# Editing a Minibinder Against a YlxR Domain Protein

The target is a YlxR domain-containing protein from Corynebacterium.

Target sequence: MAAGAGNTQRTAPIRTCIATRETHPDTELLRVVADPDGSGRIIADPTRSLPGRGAWITPTLDALELAEKRKAFGRALRVSTPVDVGHVRTYLANTRERPKDRKTEH

Starting binder sequence: SEKELRARLEDFLNVAYEILYEEAEENGDEKAKEILKNFDEIERAAYRAPKEFIRRNADVLKEALKKARIDVSANIEFIEEVAREQ

The two are predicted to dock like this:
Amino acid sequence: MAAGAGNTQRTAPIRTCIATRETHPDTELLRVVADPDGSGRIIADPTRSLPGRGAWITPTLDALELAEKRKAFGRALRVSTPVDVGHVRTYLANTRERPKDRKTEH
Amino acid sequence: SEKELRARLEDFLNVAYEILYEEAEENGDEKAKEILKNFDEIERAAYRAPKEFIRRNADVLKEALKKARIDVSANIEFIEEVAREQ
Repeated sequence: MAAGAGNTQRTAPIRTCIATRETHPDTELLRVVADPDGSGRIIADPTRSLPGRGAWITPTLDALELAEKRKAFGRALRVSTPVDVGHVRTYLANTRERPKDRKTEH
Repeated sequence: SEKELRARLEDFLNVAYEILYEEAEENGDEKAKEILKNFDEIERAAYRAPKEFIRRNADVLKEALKKARIDVSANIEFIEEVAREQ
């Protein structure tokens, strides 16, 4: 029986992905926030430095599409206007699919 | 740890808000709408005394989570772990 005594801070906190609704260590997820201007724009926060309510999503384009279909961003970020996920989509496309050798090998 | 407790509490509150929002918007649940109007106060009370908030409201919170169409077993386990830690 592996009781939790003395094992604090060994793993990242568990978060629920808003797209899949499965739990993950937060190191596996992308934090996003709503733009404070109220526009409905959703901002990728990979450094976890932006203030305000955050939501956590599996960092894939499939998860983004699923979250959009389920209107999960509005629920998670308390936004009543239609959301704009363009910033998050661009972030995921550029960071997840980018090859390591991006310098000269076009 | 305190950091872990707060992260789990934050996750729980976000999941709960999502469920209530869905009930209010998709099912027209007027009670869910009322809870959502006061959710900032609920969050402040929860963060002020996380374990006592959970223990005091454990049964109500679990019943609310059962309305979810998603797997909330981790959140139910969180509530039960806190309730056991006396």

Every structure and binding outcome described here is computed rather than measured.

## Helix 1 beside target T16 and R21

What happens when the starting binder, our first template, takes D11L and I70S? Its D11 rests against target R15 and T16 and hydrogen-bonds to the side chain and backbone of T16, while loop residue I70 touches target R21. Predicted affinity falls, and the template stays. No reliable binding arrangement emerges. Leucine's side chain cannot make those hydrogen bonds, a plausible cause, though serine may share the blame.

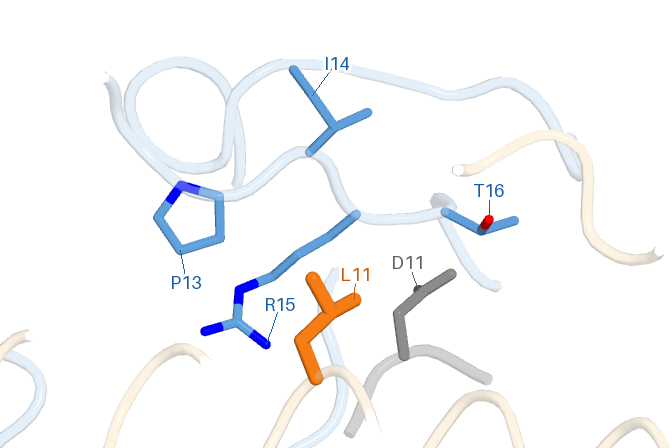
D11L is shown with the old side chain in gray, the new one in orange and target P13, I14, R15 and T16 in blue. Throughout, dashed lines are the polar contacts of just the one model drawn; the text follows the consensus of the predictions, so the two can differ.

How does helix 1 respond to E18W and E22F? Binder E18 forms a salt bridge with target R21 and leans on R75, while binder E22 only grazes R21. The variant is predicted to bind far more weakly, and its position on the target is uncertain. Trading negative charges for bulky rings probably suits these arginines poorly.

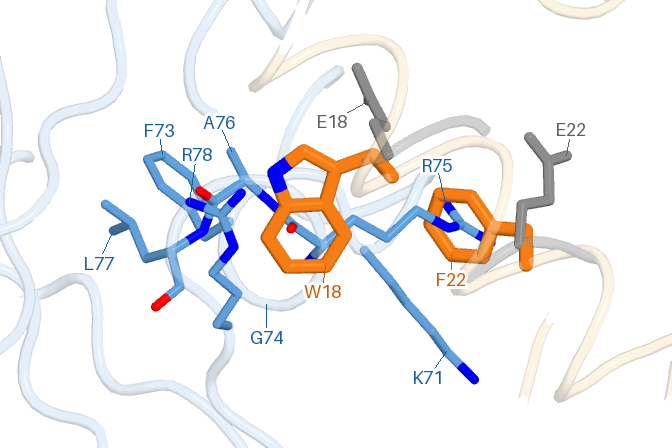
E18W and E22F are shown near target K71, F73, R75 and R78.

## Helices 1 and 2 facing the target's arginines

Can tyrosine stand in for glutamate, as in E43Y? On helix 2, binder E43 makes salt bridges with target R53 and R78. This lone edit is computed to be strongly unfavorable and yields no dependable complex. Tyrosine can hydrogen-bond but is neutral and larger, so the site likely needs the charge, the slimmer shape or both.

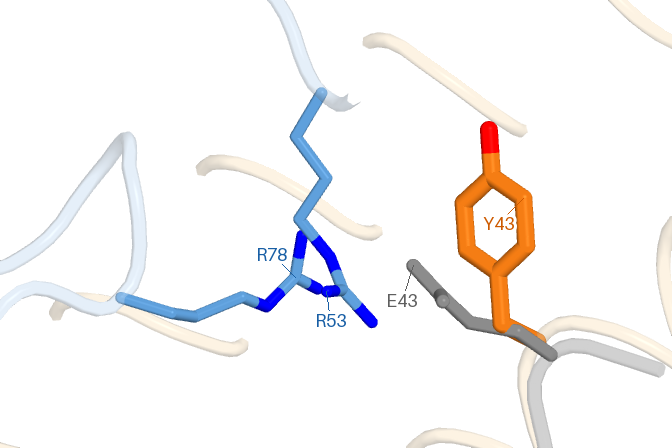
E43Y is shown with target R53 and R78.

What follows from D11K together with L13F? Binder D11 holds target T16 through hydrogen bonds and lies beside R15, whereas binder L13 has no lasting target contact. Predicted affinity decreases sharply. The binder cannot be placed with confidence. Lysine cannot accept hydrogen bonds as aspartate does and may repel target R15, although the phenylalanine's effect cannot be separated out.

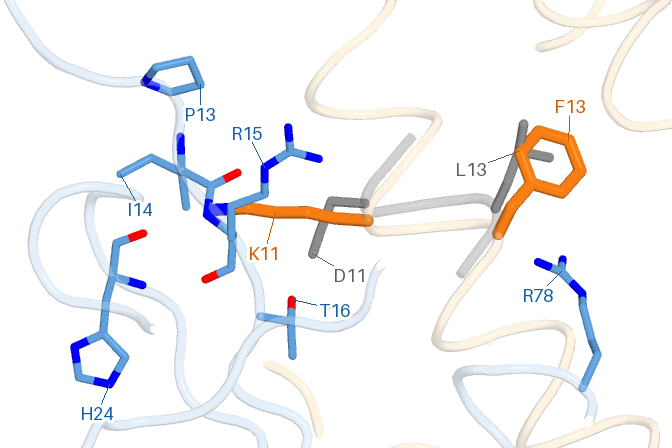
D11K and L13F are shown with target residues including R15, T16, H24 and R78.

What if aromatic residues become acids, through Y17D and F39D? Binder Y17 lies against target R75 and R78, and binder F39 also meets R78. This step underperforms in silico by a wide margin, leaving no trustworthy contacts to inspect. Acids near arginines sound attractive, but the rings may offer a broad resting surface, or support for the binder's fold, that aspartate lacks.

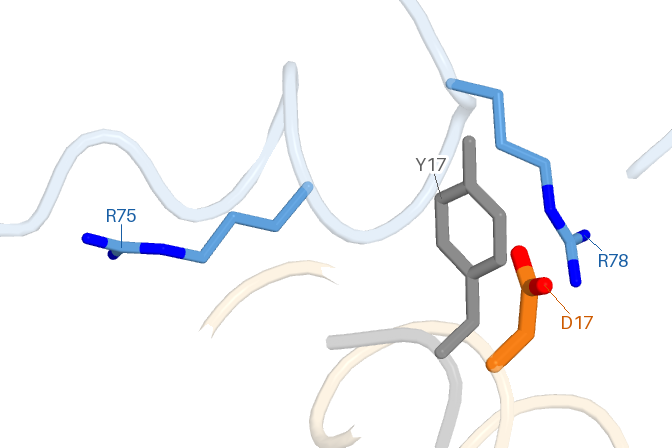
Y17D is shown with target R75 and R78.

## Early helix 1 and the loop near target R21

What should we expect from E10Y with I70Q? Binder E10 pairs its charge with target R15, and binder I70 sits against target R21. The pair is computed to be highly unfavorable, with no well-defined docking. A bulky ring at position 10, a polar group at 70 or both could be responsible.

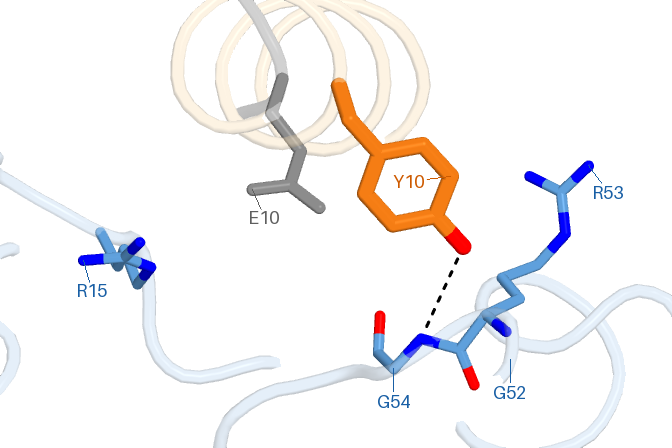
E10Y is shown with target R15, G52, R53 and G54.

How about L13D and D71E? Binder L13 makes no consistent contact with the target, and binder D71 just brushes target R21. Predicted affinity falls steeply, and the arrangement of the complex becomes uncertain. The old contacts do not explain this. One possibility is that a charge in place of leucine disturbs the binder's own packing.

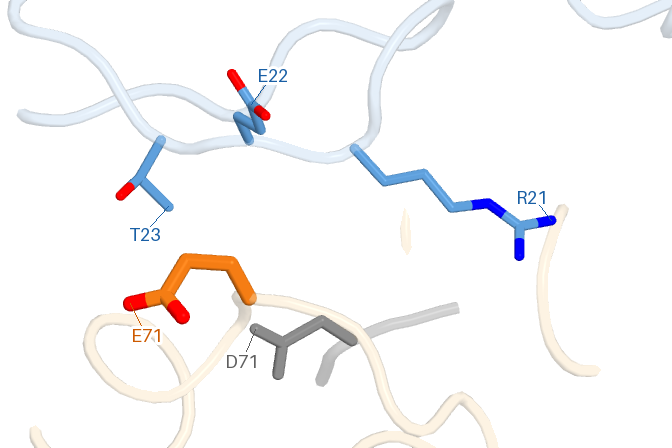
D71E is shown with target R21, E22 and T23.

Where do E10S and F12M lead? Binder E10 has its salt bridge to target R15, while binder F12 has no regular partner on the target. The variant is predicted to bind more tightly and becomes the template.

Neither new residue keeps a steady hold on the target, but the binder shifts. Its E4 now touches target P13 and pairs with R15, its N14 hydrogen-bonds to target R78, and its A7 leaves P13. The gain may come from this repositioning, and neither edit can be credited alone. The result also suggests that the charge at position 10 is replaceable.

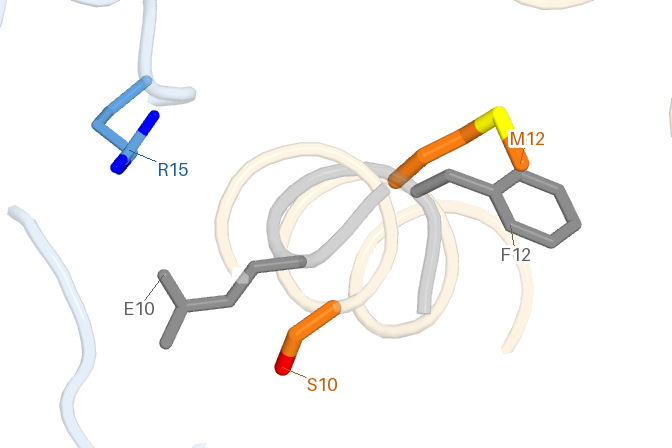
E10S and F12M are shown with target R15.

What does removing a methyl group do in A68G? Binder A68 sits in a loop with no persistent target contact. Predicted affinity increases, and the edit joins the template. Glycine makes no steady contact either, so the interface offers no explanation. Its backbone freedom might let the loop settle more comfortably.

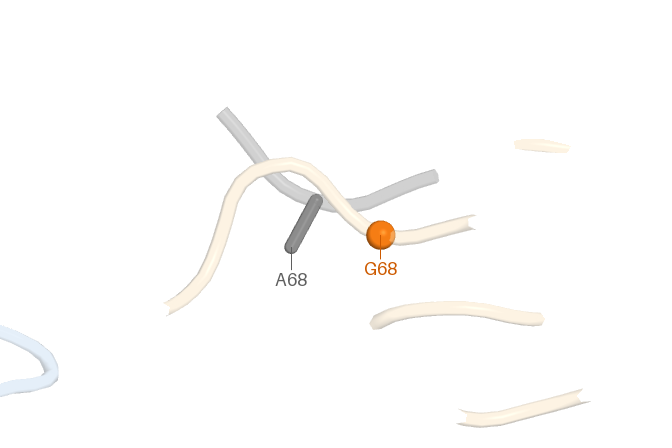
A68G is shown, with no target residue near enough to be drawn.

## Helix 1 along target R75, R21 and T16

Does the exchange Y21Q change anything? Binder Y21 rests against target R75. The variant is predicted to bind much more weakly and is set aside.

Glutamine still touches R75, binder R8 gains contact with target I14, and binder N14 gains hydrogen bonds to target R53 and the G54 backbone. However, binder E18 loses the salt bridge it makes with target R75 in this template. The tyrosine ring may help hold that arginine in position, a service the added contacts apparently do not replace.

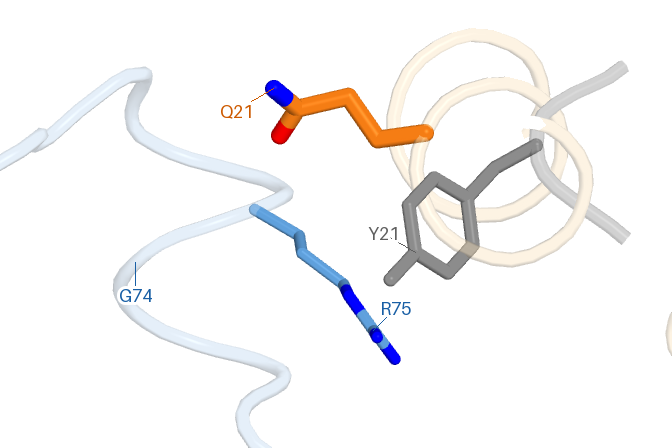
Y21Q is shown with target G74 and R75.

How does Y17D fare when its companion is F39I? In the template, binder Y17 contacts target R75 and R78, and binder F39 contacts R78. Predicted affinity decreases greatly, and no convincing complex forms. Keeping position 39 hydrophobic is therefore not enough. Suspicion falls on Y17D, shared with the earlier step, but both variants also remove the F39 ring.

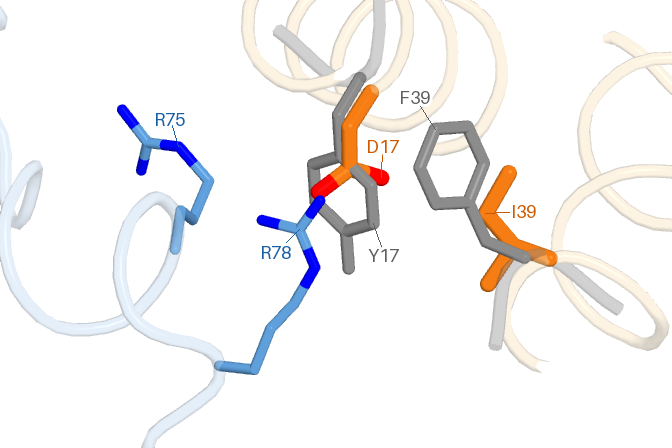
Y17D and F39I are shown with target R75 and R78.

What comes of pairing V15I with E22P? Binder V15 touches target T16, and binder E22 by now forms a salt bridge with target R21. The step is computed to be very unfavorable. Isoleucine still meets T16, but proline loses hold of R21 and binder D11 loses a hydrogen bond to T16. Proline removes a charge and may distort the helix, while the larger isoleucine could also nudge T16.

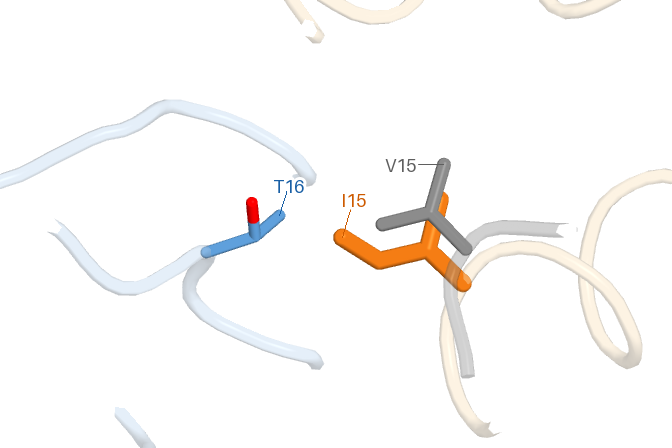
V15I is shown with target T16.

What is the effect of D11N with E22A? Binder D11 lies against target R15 and hydrogen-bonds to T16, and binder E22 pairs with target R21. The variant underperforms severely in silico and has no reliable placement. Asparagine nearly preserves aspartate's shape, so the loss of negative charge, at either position or both, is a likely cause.

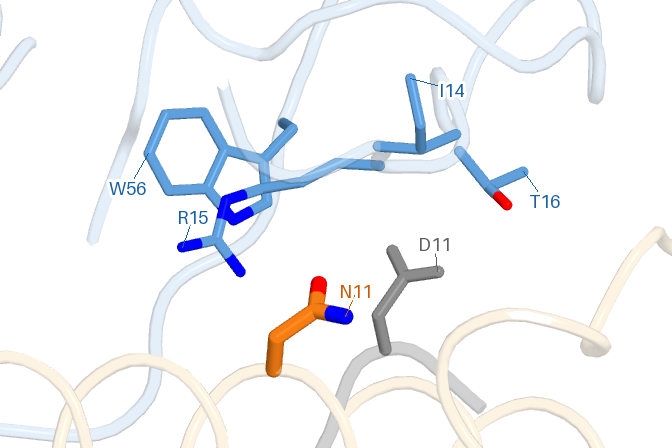
D11N is shown with target I14, R15, T16 and W56.

## The middle of helix 1

What happens with the conservative edits E18D and I76L? Binder E18 bridges target R21 and R75 and also lies along R75, while I76, on binder helix 4, has no stable target contact. Predicted affinity rises, and both edits enter the template.

Aspartate keeps the salt bridges to target R21 and R75 and adds R70, while leucine still does not engage the target. The shorter acid probably centers its charge better among these arginines, although an internal contribution from I76L remains possible.

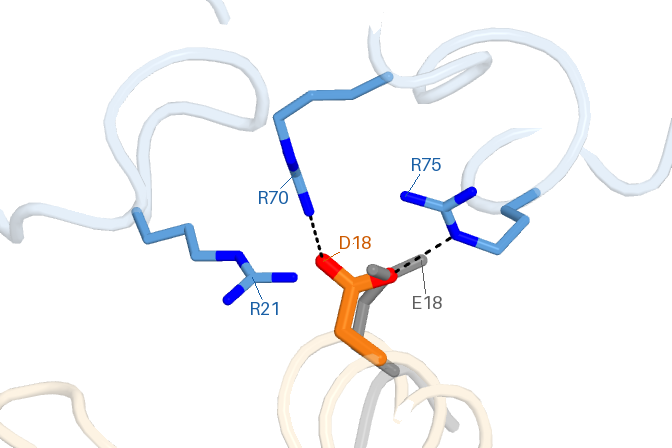
E18D is shown with target R21, R70 and R75.

And if D18E restores the glutamate while I70G trims the loop? Binder D18 pairs with target R21, R70 and R75, and binder I70 leans on R21. This variant is predicted to bind more weakly, so the template keeps D18 and I70. Glutamate retains only R75, through packing and a salt bridge, and glycine hardly reaches R21. Both edits seem to loosen the hold on R21, and their shares cannot be told apart.

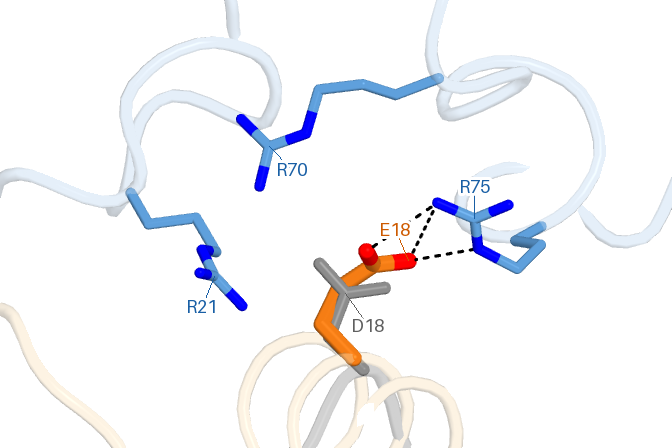
D18E is shown with target R21, R70 and R75.

How does a nonpolar side chain do in N14V? Binder N14 hydrogen-bonds to target R78. Predicted affinity falls a long way. Valine touches target A76, binder I19 reaches target R21, and binder D40 gains a salt bridge with target R78. These additions apparently cannot offset the missing hydrogen bond, and valine's branched side chain may also sit poorly in the helix.

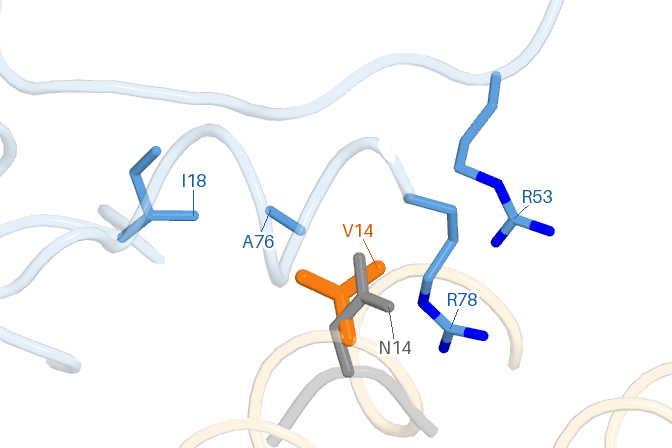
N14V is shown with target I18, R53, A76 and R78.

What about N14H combined with E43I? Both original binder residues engage target R78, N14 by a hydrogen bond and E43 by a salt bridge, and E43 also pairs with target R53. The combination is computed to be strongly unfavorable, with no credible bound arrangement. Losing the acid fits the E43Y result, though histidine may add a cost of its own.

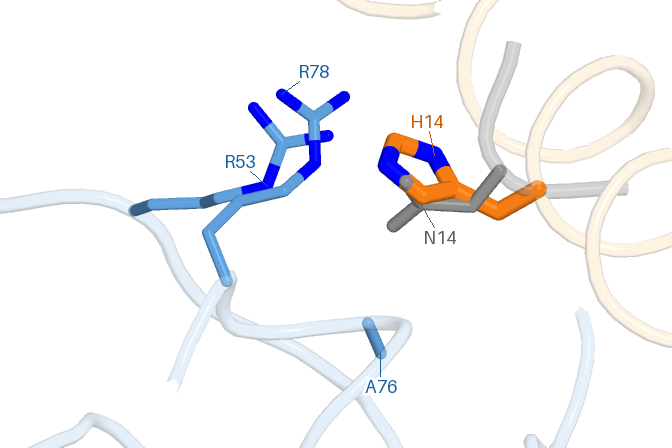
N14H is shown with target R53, A76 and R78.

How does the target receive a ring from D18Y? Binder D18 makes salt bridges with target R21, R70 and R75. The variant is predicted to bind far more weakly and is not kept.

Tyrosine nestles against target I18, R21, A72 and R75 and hydrogen-bonds to the I18 backbone, while binder E22 and E25 pick up salt bridges to R75. Yet the aspartate's bridges are gone, binder D11 no longer packs against target T16, and binder N14 loses its bond to target R78. A well-placed charge appears to be worth more here than extra contact surface.

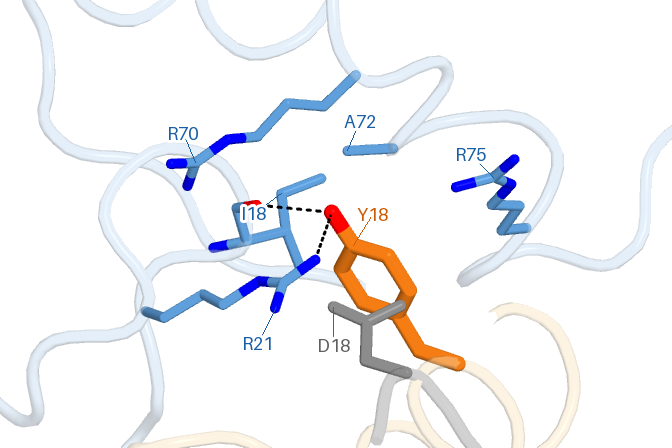
D18Y is shown with target I18, R21, R70, A72 and R75.

## The whole interface

The best design carries E10S, F12M, E18D, A68G and I76L, and it is predicted to bind far more tightly than the starting binder.

Its sequence: SEKELRARLSDMLNVAYDILYEEAEENGDEKAKEILKNFDEIERAAYRAPKEFIRRNADVLKEALKKGRIDVSANLEFIEEVAREQ

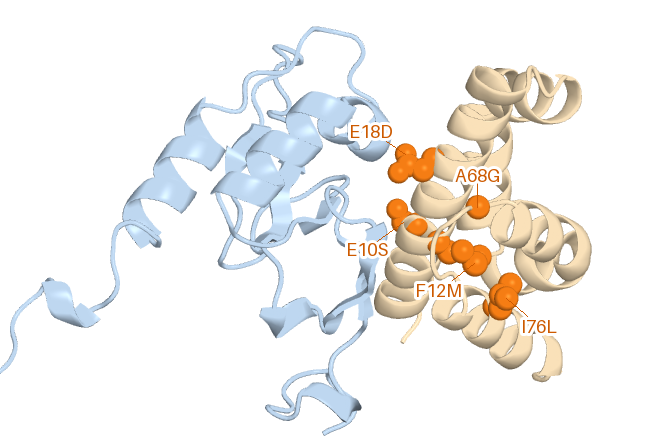
The final complex is shown with the target in pale blue, the binder in pale orange and the side chains that differ from the start as orange spheres.

So what does this target want from a binder? The predictions favor acids placed precisely against its arginines. Binder position 18 does best with a short aspartate among target R21, R70 and R75, and position 43 with glutamate between target R53 and R78. Binder E4 and E22 add salt bridges to target R15 and R21, respectively. Aspartate is also favored at position 11, where it hydrogen-bonds to target T16, although every replacement there comes with a second edit.

Around these charges, the predictions favor asparagine at binder position 14 for its hydrogen bond to target R78, and tyrosines against target R75 at position 21 and, less certainly, 17. Binder V15 and I70 supply nonpolar contact with target T16 and R21, respectively, and binder R8 rests on target I14. Away from the contacts, glycine is preferred to alanine at 68, and S10 with M12 is favored as a pair.

The predictions argue against replacing the acids at 11, 18 and 43 with neutral or positive residues, and against removing the interface rings. More tentatively, they disfavor proline within helix 1 and a charge in place of L13. New contacts alone are a poor guide: Y21Q, N14V and D18Y all create some, yet each gives up an interaction with a target arginine and sharply lowers predicted affinity.